# Designing a nanobody against a DUF559 protein

The target is a DUF559 domain-containing protein from Caulobacter sp. NIBR1757.

Target sequence: MSPPEVLLWSRLKRLRAQGFHFRRQTPFRGYYLDFVCFSRRLVVEVDGGQHAEDEAARHDAVRDAVLRREGFQVLRFWAGTVMGQPSEVMDAIADALARRPALRAPP

Starting nanobody, numbered sequentially along its chain: EVQLVESGGGVVQPGGSLRLSCVASRIIFSLVNMAWYRQTPGNQRDWLATIYPNGNTDYADSVKGRFTVSRDNAKNTVYLQMNSLRPEDTALYYCRDDTYDYWGQGTLVTVSS

Co-folded model of the target and the binder:
């Protein structure tokens, strides 16, 4: 994992105490997801940025469309933002988790 | 709710210029990767440009040197300056919040001779 992914993972693990279990480097529908919370269908991706080929950009768009169709929200943070504003990134992730319904909500 | 509102589309002659704007509301704009896409009938949305929170940019080869993306964080606004427009640039142009995955409604650009 890259340094921003290592930092983000260390912070995401803390959310287990609140019942939010993230997995890292997780295969799903033929793709690998950086971080995913399946119970809330939230994916968090760290974007390296910099000159992307048109083909790579189209591949990301197709993956995101598949995830969206499966009910996932994808949050994509630039690596520099993760490293420079980690508390704000974690606030945004926590807010997204709070807005999303649990898959196995009690009746 | 998050809203992205594009404006600035219209009809221009080949070789002309347009500046598109996209105003974002109810997001923490300082965290947001903003992007521009376009779509022609019968085709998927094509990525054009991304601008990161620090102002770094990335462009599709098809628009490098002609299009410039910029942002004004004080106004929660991202811009696309389009120069040397060609008939093949005719499309519906979308801004996207690439961090939270929100899309605007699109603004139509027509380049006709």
């Amino acid at each position: 994992m890259s340094p921003p992914e290592v930092l983000l993972w260390s912070r995401l693990k803390r959310l287990r105490a609140q019942g939010f279990h993230f997995r890292r480097q997780t295969p799903f529908r033929g793709y690998y997801l950086d971080f995913v919370c399946f119970s809330r269908r939230l994916v968090v991706e760290v974007d390296g940025g910099q000159h992307a080929e048109d083909e790579a950009a189209r591949h990301d768009a197709v993956r995101d469309a598949v995830l969206r169709r499966e009910g996932f929200q994808v949050l994509r943070f630039w690596a520099g933002t993760v490293m420079g504003q980690p508390s704000e990134v974690m606030d945004a992730i926590a807010d997204a988790l709070a807005r999303r319904p649990a898959l196995r909500a009690p009746p | 709710e998050v809203q992205l509102v594009e404006s600035g589309g219209g009809v221009v002659q080949p070789g002309g210029s347009l500046r598109l704007s996209c105003v974002a509301s109810r997001i923490i704009f300082s965290l947001v990767n903003m992007a521009w896409y376009r779509q022609t009938p019968g085709n998927q949305r094509d990525w054009l440009a991304t601008i990161y929170p620090n102002g770094n940019t990335d462009y599709a080869d098809s628009v490098k040197g002609r299009f410039t993306v910029s942002r004004d964080n004080a106004k929660n606004t991202v811009y696309l300056q389009m120069n040397s427009l060609r008939p093949e640039d005719t499309a519906l142009y979308y801004c996207r919040d690439d961090t939270y995955d929100y899309w605007g409604q699109g603004t139509l650009v027509t380049v006709s001779s």

Every structure here is predicted, and every verdict on binding is computed from those structures rather than measured.

## Contacts from CDR3 and CDR1

The binder's Y100, in CDR3, rests against L75 on a target strand. Does Y100R strengthen binding to the target?

Prediction: No, binding gets much weaker. The model cannot place this candidate with confidence. A flexible, charged arginine is probably a poor substitute for an aromatic ring beside a nonpolar leucine. The starting design remains the incumbent, the best so far and the basis for the next swap.

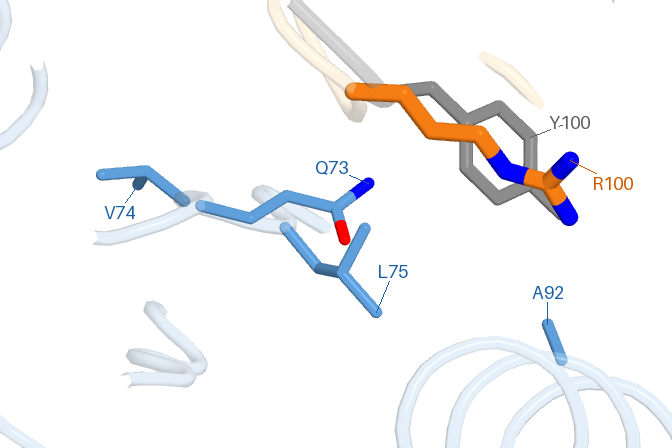
Y100R is laid onto the incumbent's pose near target Q73, V74, L75 and A92, with the old side chain gray, the new one orange and target residues blue. In every panel, a dashed line is a polar contact in that particular model; the description keeps to bonds found in a majority of the models.

In CDR1, the binder's S30 only grazes the target's Q85. If S30R were the only difference from the incumbent, would binding remain the same?

Prediction: No, it would increase. R30 forms a salt bridge with E88 on a target helix. Arginine likely supplies both the reach and the positive charge that serine lacks. S30R joins the incumbent.

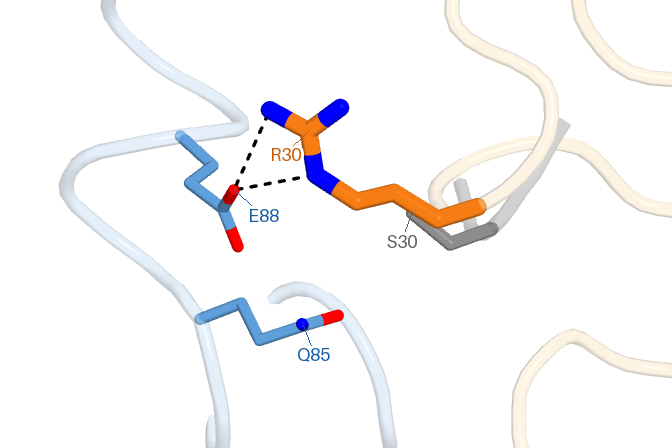
S30R is shown with target Q85 and E88.

## CDR2 and CDR3 against the target's loops and strands

The binder's D58, in CDR2, makes faint contact with G49 in a target loop. In the computational model, does D58N tighten or loosen the complex?

Prediction: It tightens the complex. N58 hydrogen-bonds to the backbone of target Q50 and lies against H51. Elsewhere, binder Y52 gains a hydrogen bond and packing with target D47, and binder R96 forms a salt bridge with target D64. Replacing a negative charge with an amide, which can donate hydrogen bonds, may help CDR2 settle near the acidic D47. The incumbent now carries S30R and D58N.

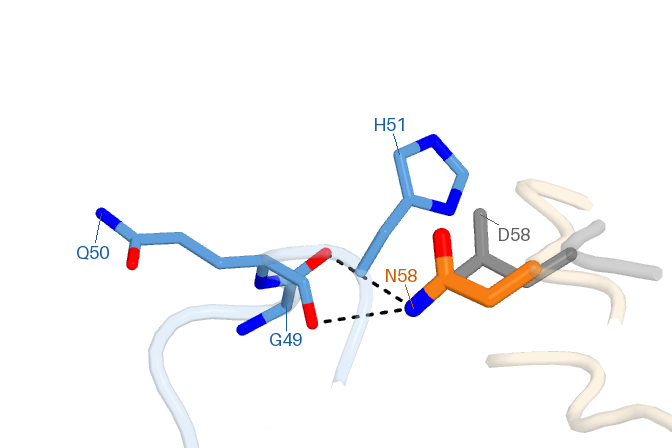
D58N is shown with target G49, Q50 and H51.

Also in CDR2, the binder's N56 just brushes the target's W78. Does N56S help or hurt predicted binding?

Prediction: Neither; binding is about the same. Serine brushes W78 just as lightly, which suggests that neither small polar side chain contributes much here. The incumbent keeps N56.

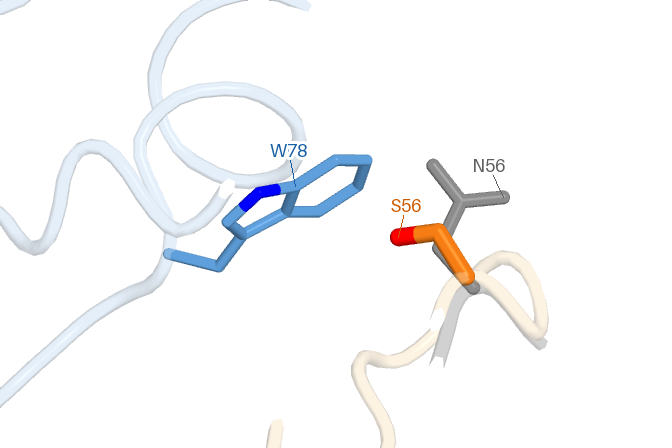
N56S is shown with target W78.

The binder's Y52, in CDR2, hydrogen-bonds to target D47 and presses against D47, G49 and W78. Does Y52L damage binding in the model?

Prediction: It does; binding suffers. Leucine keeps only the W78 contact, and the pose shifts. Binder I28 now meets target A92, while binder R96 loses its salt bridge with target D64 and binder D98 moves away from the like-charged target D47. Leucine cannot donate a side-chain hydrogen bond and probably leaves CDR2 less firmly positioned. Y52 stays.

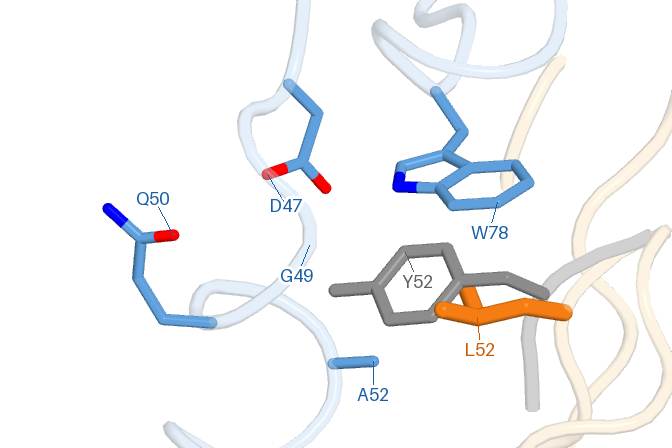
Y52L is shown with target D47, G49, Q50, A52 and W78.

Back in CDR3, the binder's Y100 still lies against target L75. Does Y100V strengthen predicted binding?

Prediction: No, binding gets far weaker. No reliable pose emerges. Valine is nonpolar but short and branched, so it likely cannot cover the surface that a ring does. The incumbent is unchanged.

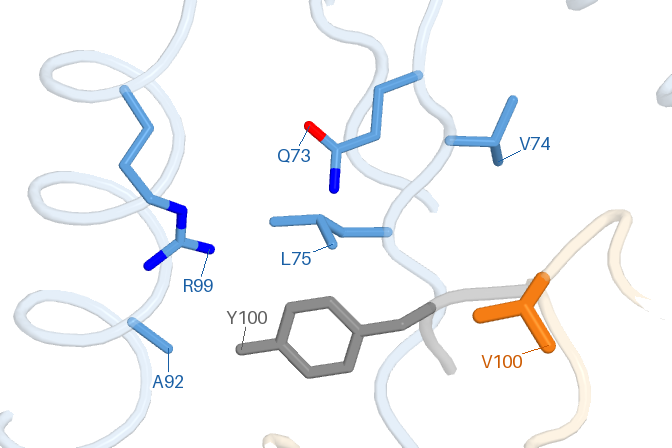
Y100V is laid onto the incumbent's pose beside target Q73, V74, L75, A92 and R99.

The ring of binder Y52 touches target D47, G49 and W78, with a hydrogen bond to D47. If Y52W were the only change to the incumbent, would binding remain the same?

Prediction: No, it would decrease. Tryptophan still hydrogen-bonds to D47 and contacts G49 and W78, and it adds target H51, though it no longer packs against D47. Binder N33 also gains a hydrogen bond to D47. These contacts do not clearly explain the decline, but the larger ring may fit less comfortably. Tyrosine is retained.

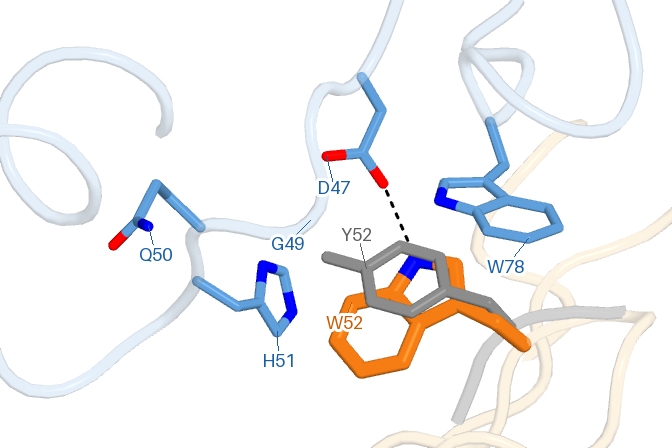
Y52W is shown with target D47, G49, Q50, H51 and W78.

With binder Y52 still spanning target D47, G49 and W78, does Y52I tighten or loosen the modelled complex?

Prediction: It loosens the complex greatly. The candidate has no dependable placement on the target. Like leucine, isoleucine lacks a ring and a hydrogen-bonding group, and its branching near the backbone may make the fit harder still. The swap is dropped.

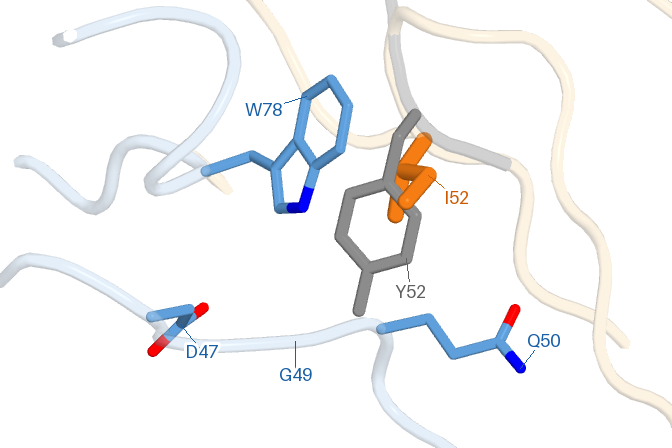
Y52I is shown with target D47, G49, Q50 and W78.

## CDR1 beside the target's helix and strands

The binder's L31, in CDR1, leans on target E88, the salt-bridge partner of binder R30. Does L31Q help or hurt predicted binding?

Prediction: It hurts badly. The model finds no convincing arrangement for the pair. Although E88 is charged, its side chain has a nonpolar stem, and a polar glutamine may sit against that less well than leucine does. L31 stays.

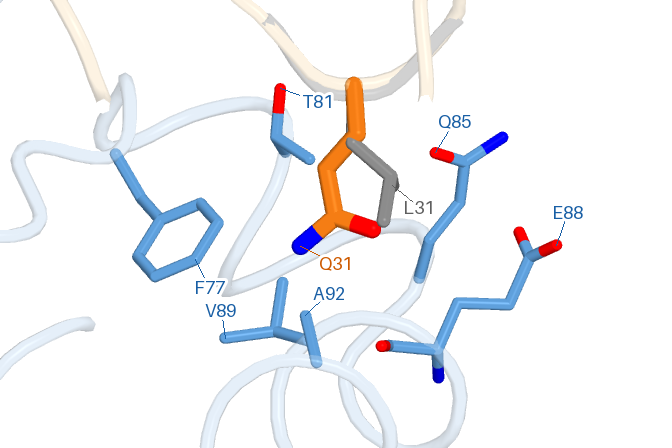
L31Q is laid onto the incumbent's pose among target F77, T81, Q85, E88, V89 and A92.

Starting again from binder L31 against target E88, does L31Y damage binding in the model?

Prediction: It does; binding suffers severely. The pose is again uncertain. Tyrosine may be too bulky, and together with the glutamine result this suggests a site suited to a nonpolar side chain of moderate size. The incumbent keeps leucine.

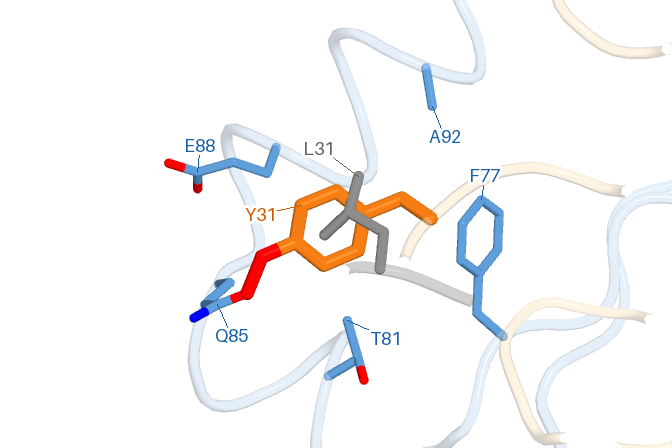
L31Y is shown with target F77, T81, Q85, E88 and A92.

The binder's N33, also in CDR1, lightly touches target D47, R76, F77 and W78. Does N33F strengthen predicted binding?

Prediction: No, binding gets weaker. Phenylalanine packs against D47, R76 and F77, but binder Y52 loses both its hydrogen bond and its packing with D47. Binder D98 also moves away from that aspartate. The new ring seems to make its contacts at the expense of a more useful one next door, so N33 remains.

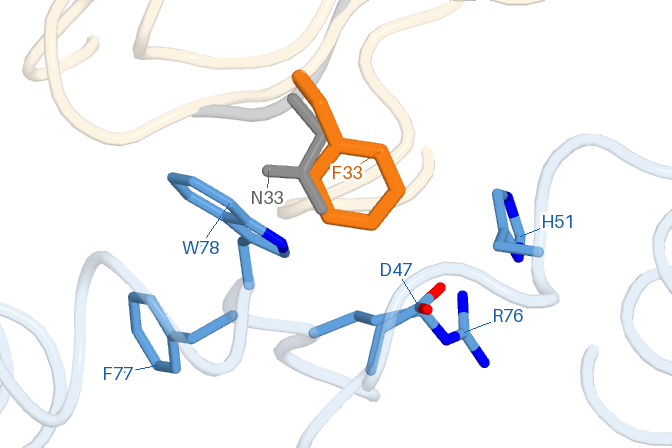
N33F is shown with target D47, H51, R76, F77 and W78.

## CDR3 and CDR2 around target L75 to W78

In CDR3, the binder's Y100 has target L75 as its packing partner. If Y100H were the only difference from the incumbent, would binding remain the same?

Prediction: No, it would decrease. Histidine still lies against L75, so the contacts alone do not account for the loss. A flat ring may be enough to preserve a pose, while this smaller, more polar one makes a poorer partner for leucine. The swap is not kept.

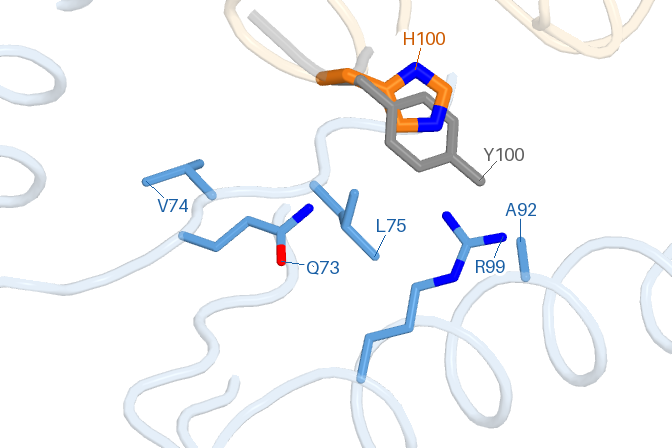
Y100H is shown with target Q73, V74, L75, A92 and R99.

The binder's P53, in CDR2, sits against the target's W78. In the model, does P53F tighten or loosen the complex?

Prediction: It loosens the complex considerably. The binder can no longer be positioned with confidence. Proline both stacks well on aromatic rings and restrains the backbone, and phenylalanine probably gives up that restraint while adding awkward bulk. P53 stays.

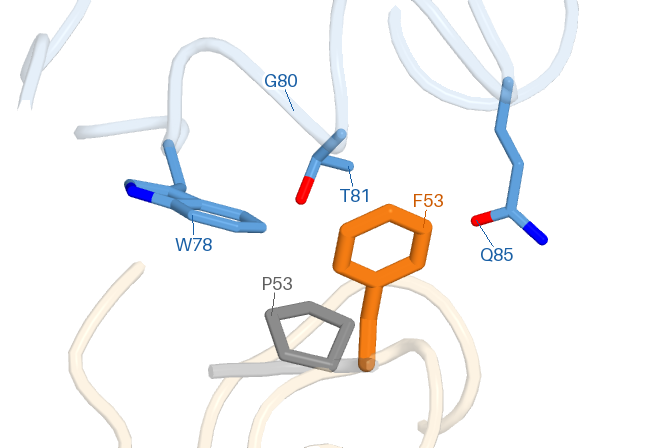
P53F is shown with target W78, G80, T81 and Q85.

The binder's T99, in CDR3, pairs backbone to backbone with target R76, makes a further hydrogen bond to that residue's backbone, and packs against R76 and F77. Does T99S help or hurt predicted binding?

Prediction: It hurts a great deal. Serine preserves the hydrogen bonds but loses the packing against R76 and F77. Since serine is threonine without its methyl group, that small nonpolar piece appears to matter greatly. The incumbent keeps T99.

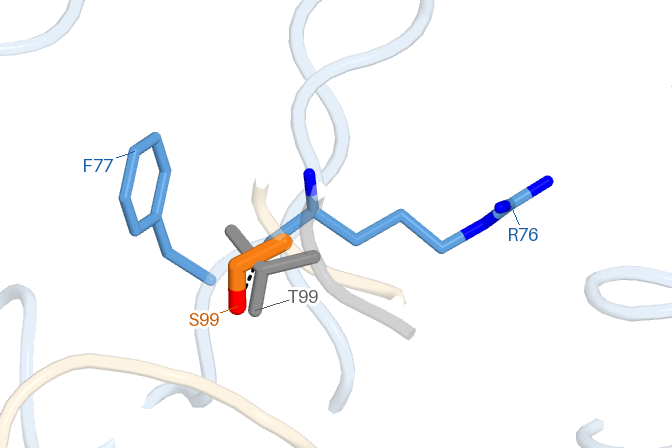
T99S is shown with target R76 and F77.

Given the same hydrogen bonds from binder T99 to target R76, and its packing against R76 and F77, does T99V damage modelled binding?

Prediction: It does; binding suffers heavily. No trustworthy pose is found. Valine keeps threonine's shape but has a methyl in place of the hydroxyl, which likely removes a hydrogen bond to the target's backbone. Taken with the serine result, this suggests that both of threonine's groups are needed. Threonine stays.

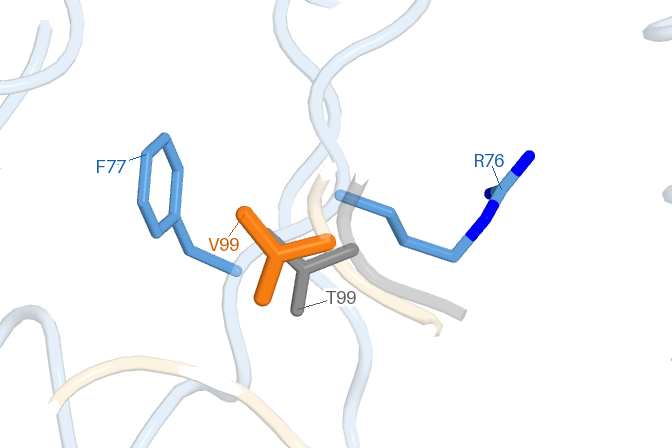
T99V is shown with target R76 and F77.

Next door, the binder's Y100 continues to rest on target L75. Does Y100F strengthen predicted binding?

Prediction: Yes, it strengthens binding. F100 keeps L75 and also packs against target F77 and A92, while the binder's framework residue W47 gains contact with target E53. Without the hydroxyl, the ring can probably settle further into this nonpolar patch. That reading also fits the losses with charged arginine, short valine and polar histidine. Y100F joins S30R and D58N in the incumbent.

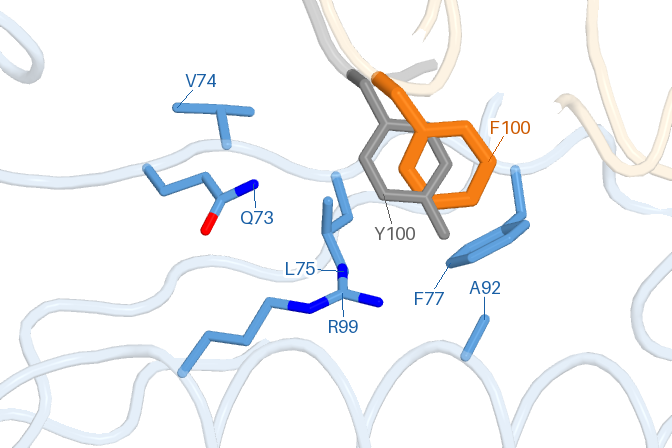
Y100F is shown with target Q73, V74, L75, F77, A92 and R99.

In this incumbent, binder P53 still lies against target W78. If P53G were the only change, would binding remain the same?

Prediction: No, it would decrease sharply. The model cannot settle on a credible pose. Glycine removes the packing surface and frees the backbone, so, as with phenylalanine, the loss of proline's compact, rigid ring is the likely cause. P53 is retained.

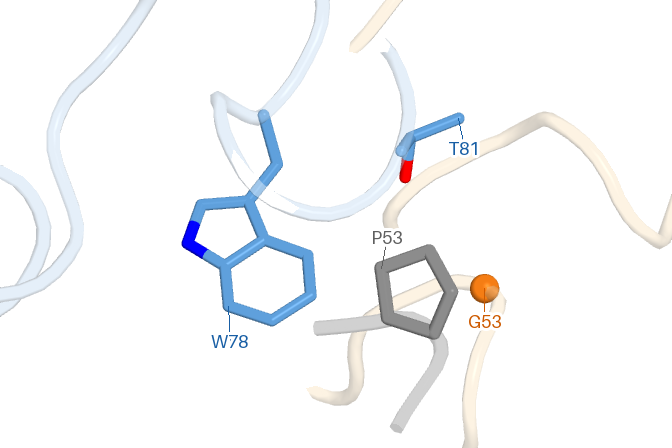
P53G is shown with target W78 and T81.

Binder Y52 still hydrogen-bonds to target D47 and packs against D47, G49 and W78. In the model, does Y52G tighten or loosen the complex?

Prediction: It loosens the complex drastically. The placement of the binder becomes unreliable. Glycine has no side chain to make any of tyrosine's contacts, and it may leave CDR2 more flexible too. The incumbent stands.

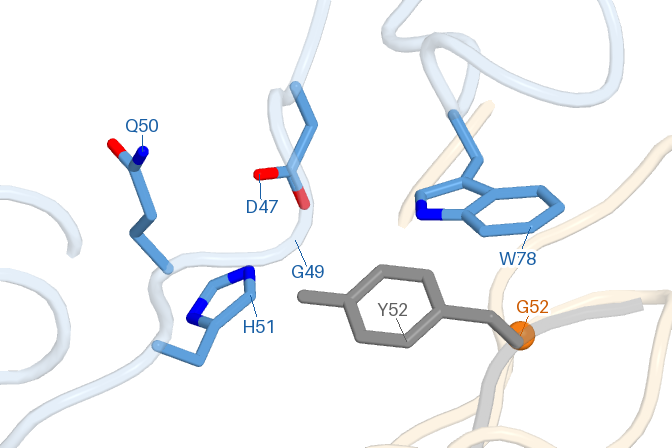
Y52G is shown with target D47, G49, Q50, H51 and W78.

## The whole interface

The best design carries S30R, D58N and Y100F. Its predicted binding is far better than that of the starting nanobody, though the modelled interface is only moderately confident.

Final sequence: EVQLVESGGGVVQPGGSLRLSCVASRIIFRLVNMAWYRQTPGNQRDWLATIYPNGNTNYADSVKGRFTVSRDNAKNTVYLQMNSLRPEDTALYYCRDDTFDYWGQGTLVTVSS

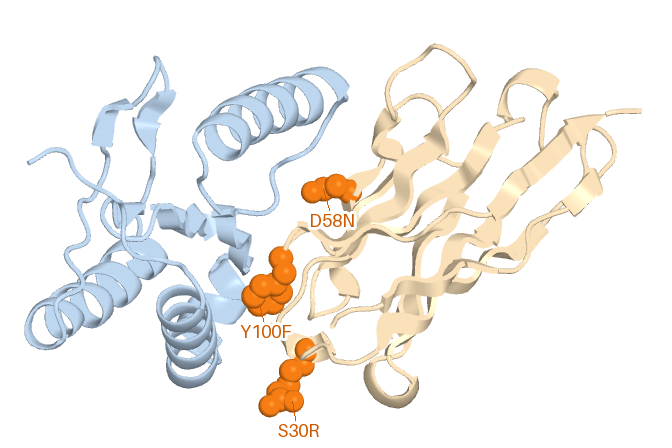
The final complex is shown with the target pale blue, the binder pale orange and the side chains changed by S30R, D58N and Y100F as orange spheres.

The predictions favor a binder that grips the target's strand from L75 to W78 with closely fitting side chains. In CDR3, they favor threonine at 99, hydrogen-bonding to the backbone of target R76 while packing against R76 and F77. At 100 they favor phenylalanine, a nonpolar ring that covers target L75, F77 and A92.

In CDR2, the preferred residues are tyrosine at 52, linking target D47 to W78, and proline at 53 against W78. Position 58 does better with a neutral amide than with aspartate, and in the final model N58 hydrogen-bonds to the backbone of target G49. Position 56 accepts asparagine or serine. In CDR1, the predictions favor arginine at 30 to pair with target E88 and leucine at 31 to pack against it. The final model also has a salt bridge from binder D101 to target R68, and binder N54 against target W78, though no swap tests either.

The predictions argue against charged, polar or short side chains at binder position 100, against removing either the methyl or the hydroxyl of T99, and against glutamine or tyrosine at 31. They disfavor every tested replacement for Y52 and P53, larger or smaller. They also warn against bulk at 33, where a ring makes new contacts but costs the binder's Y52 its hold on the target's D47.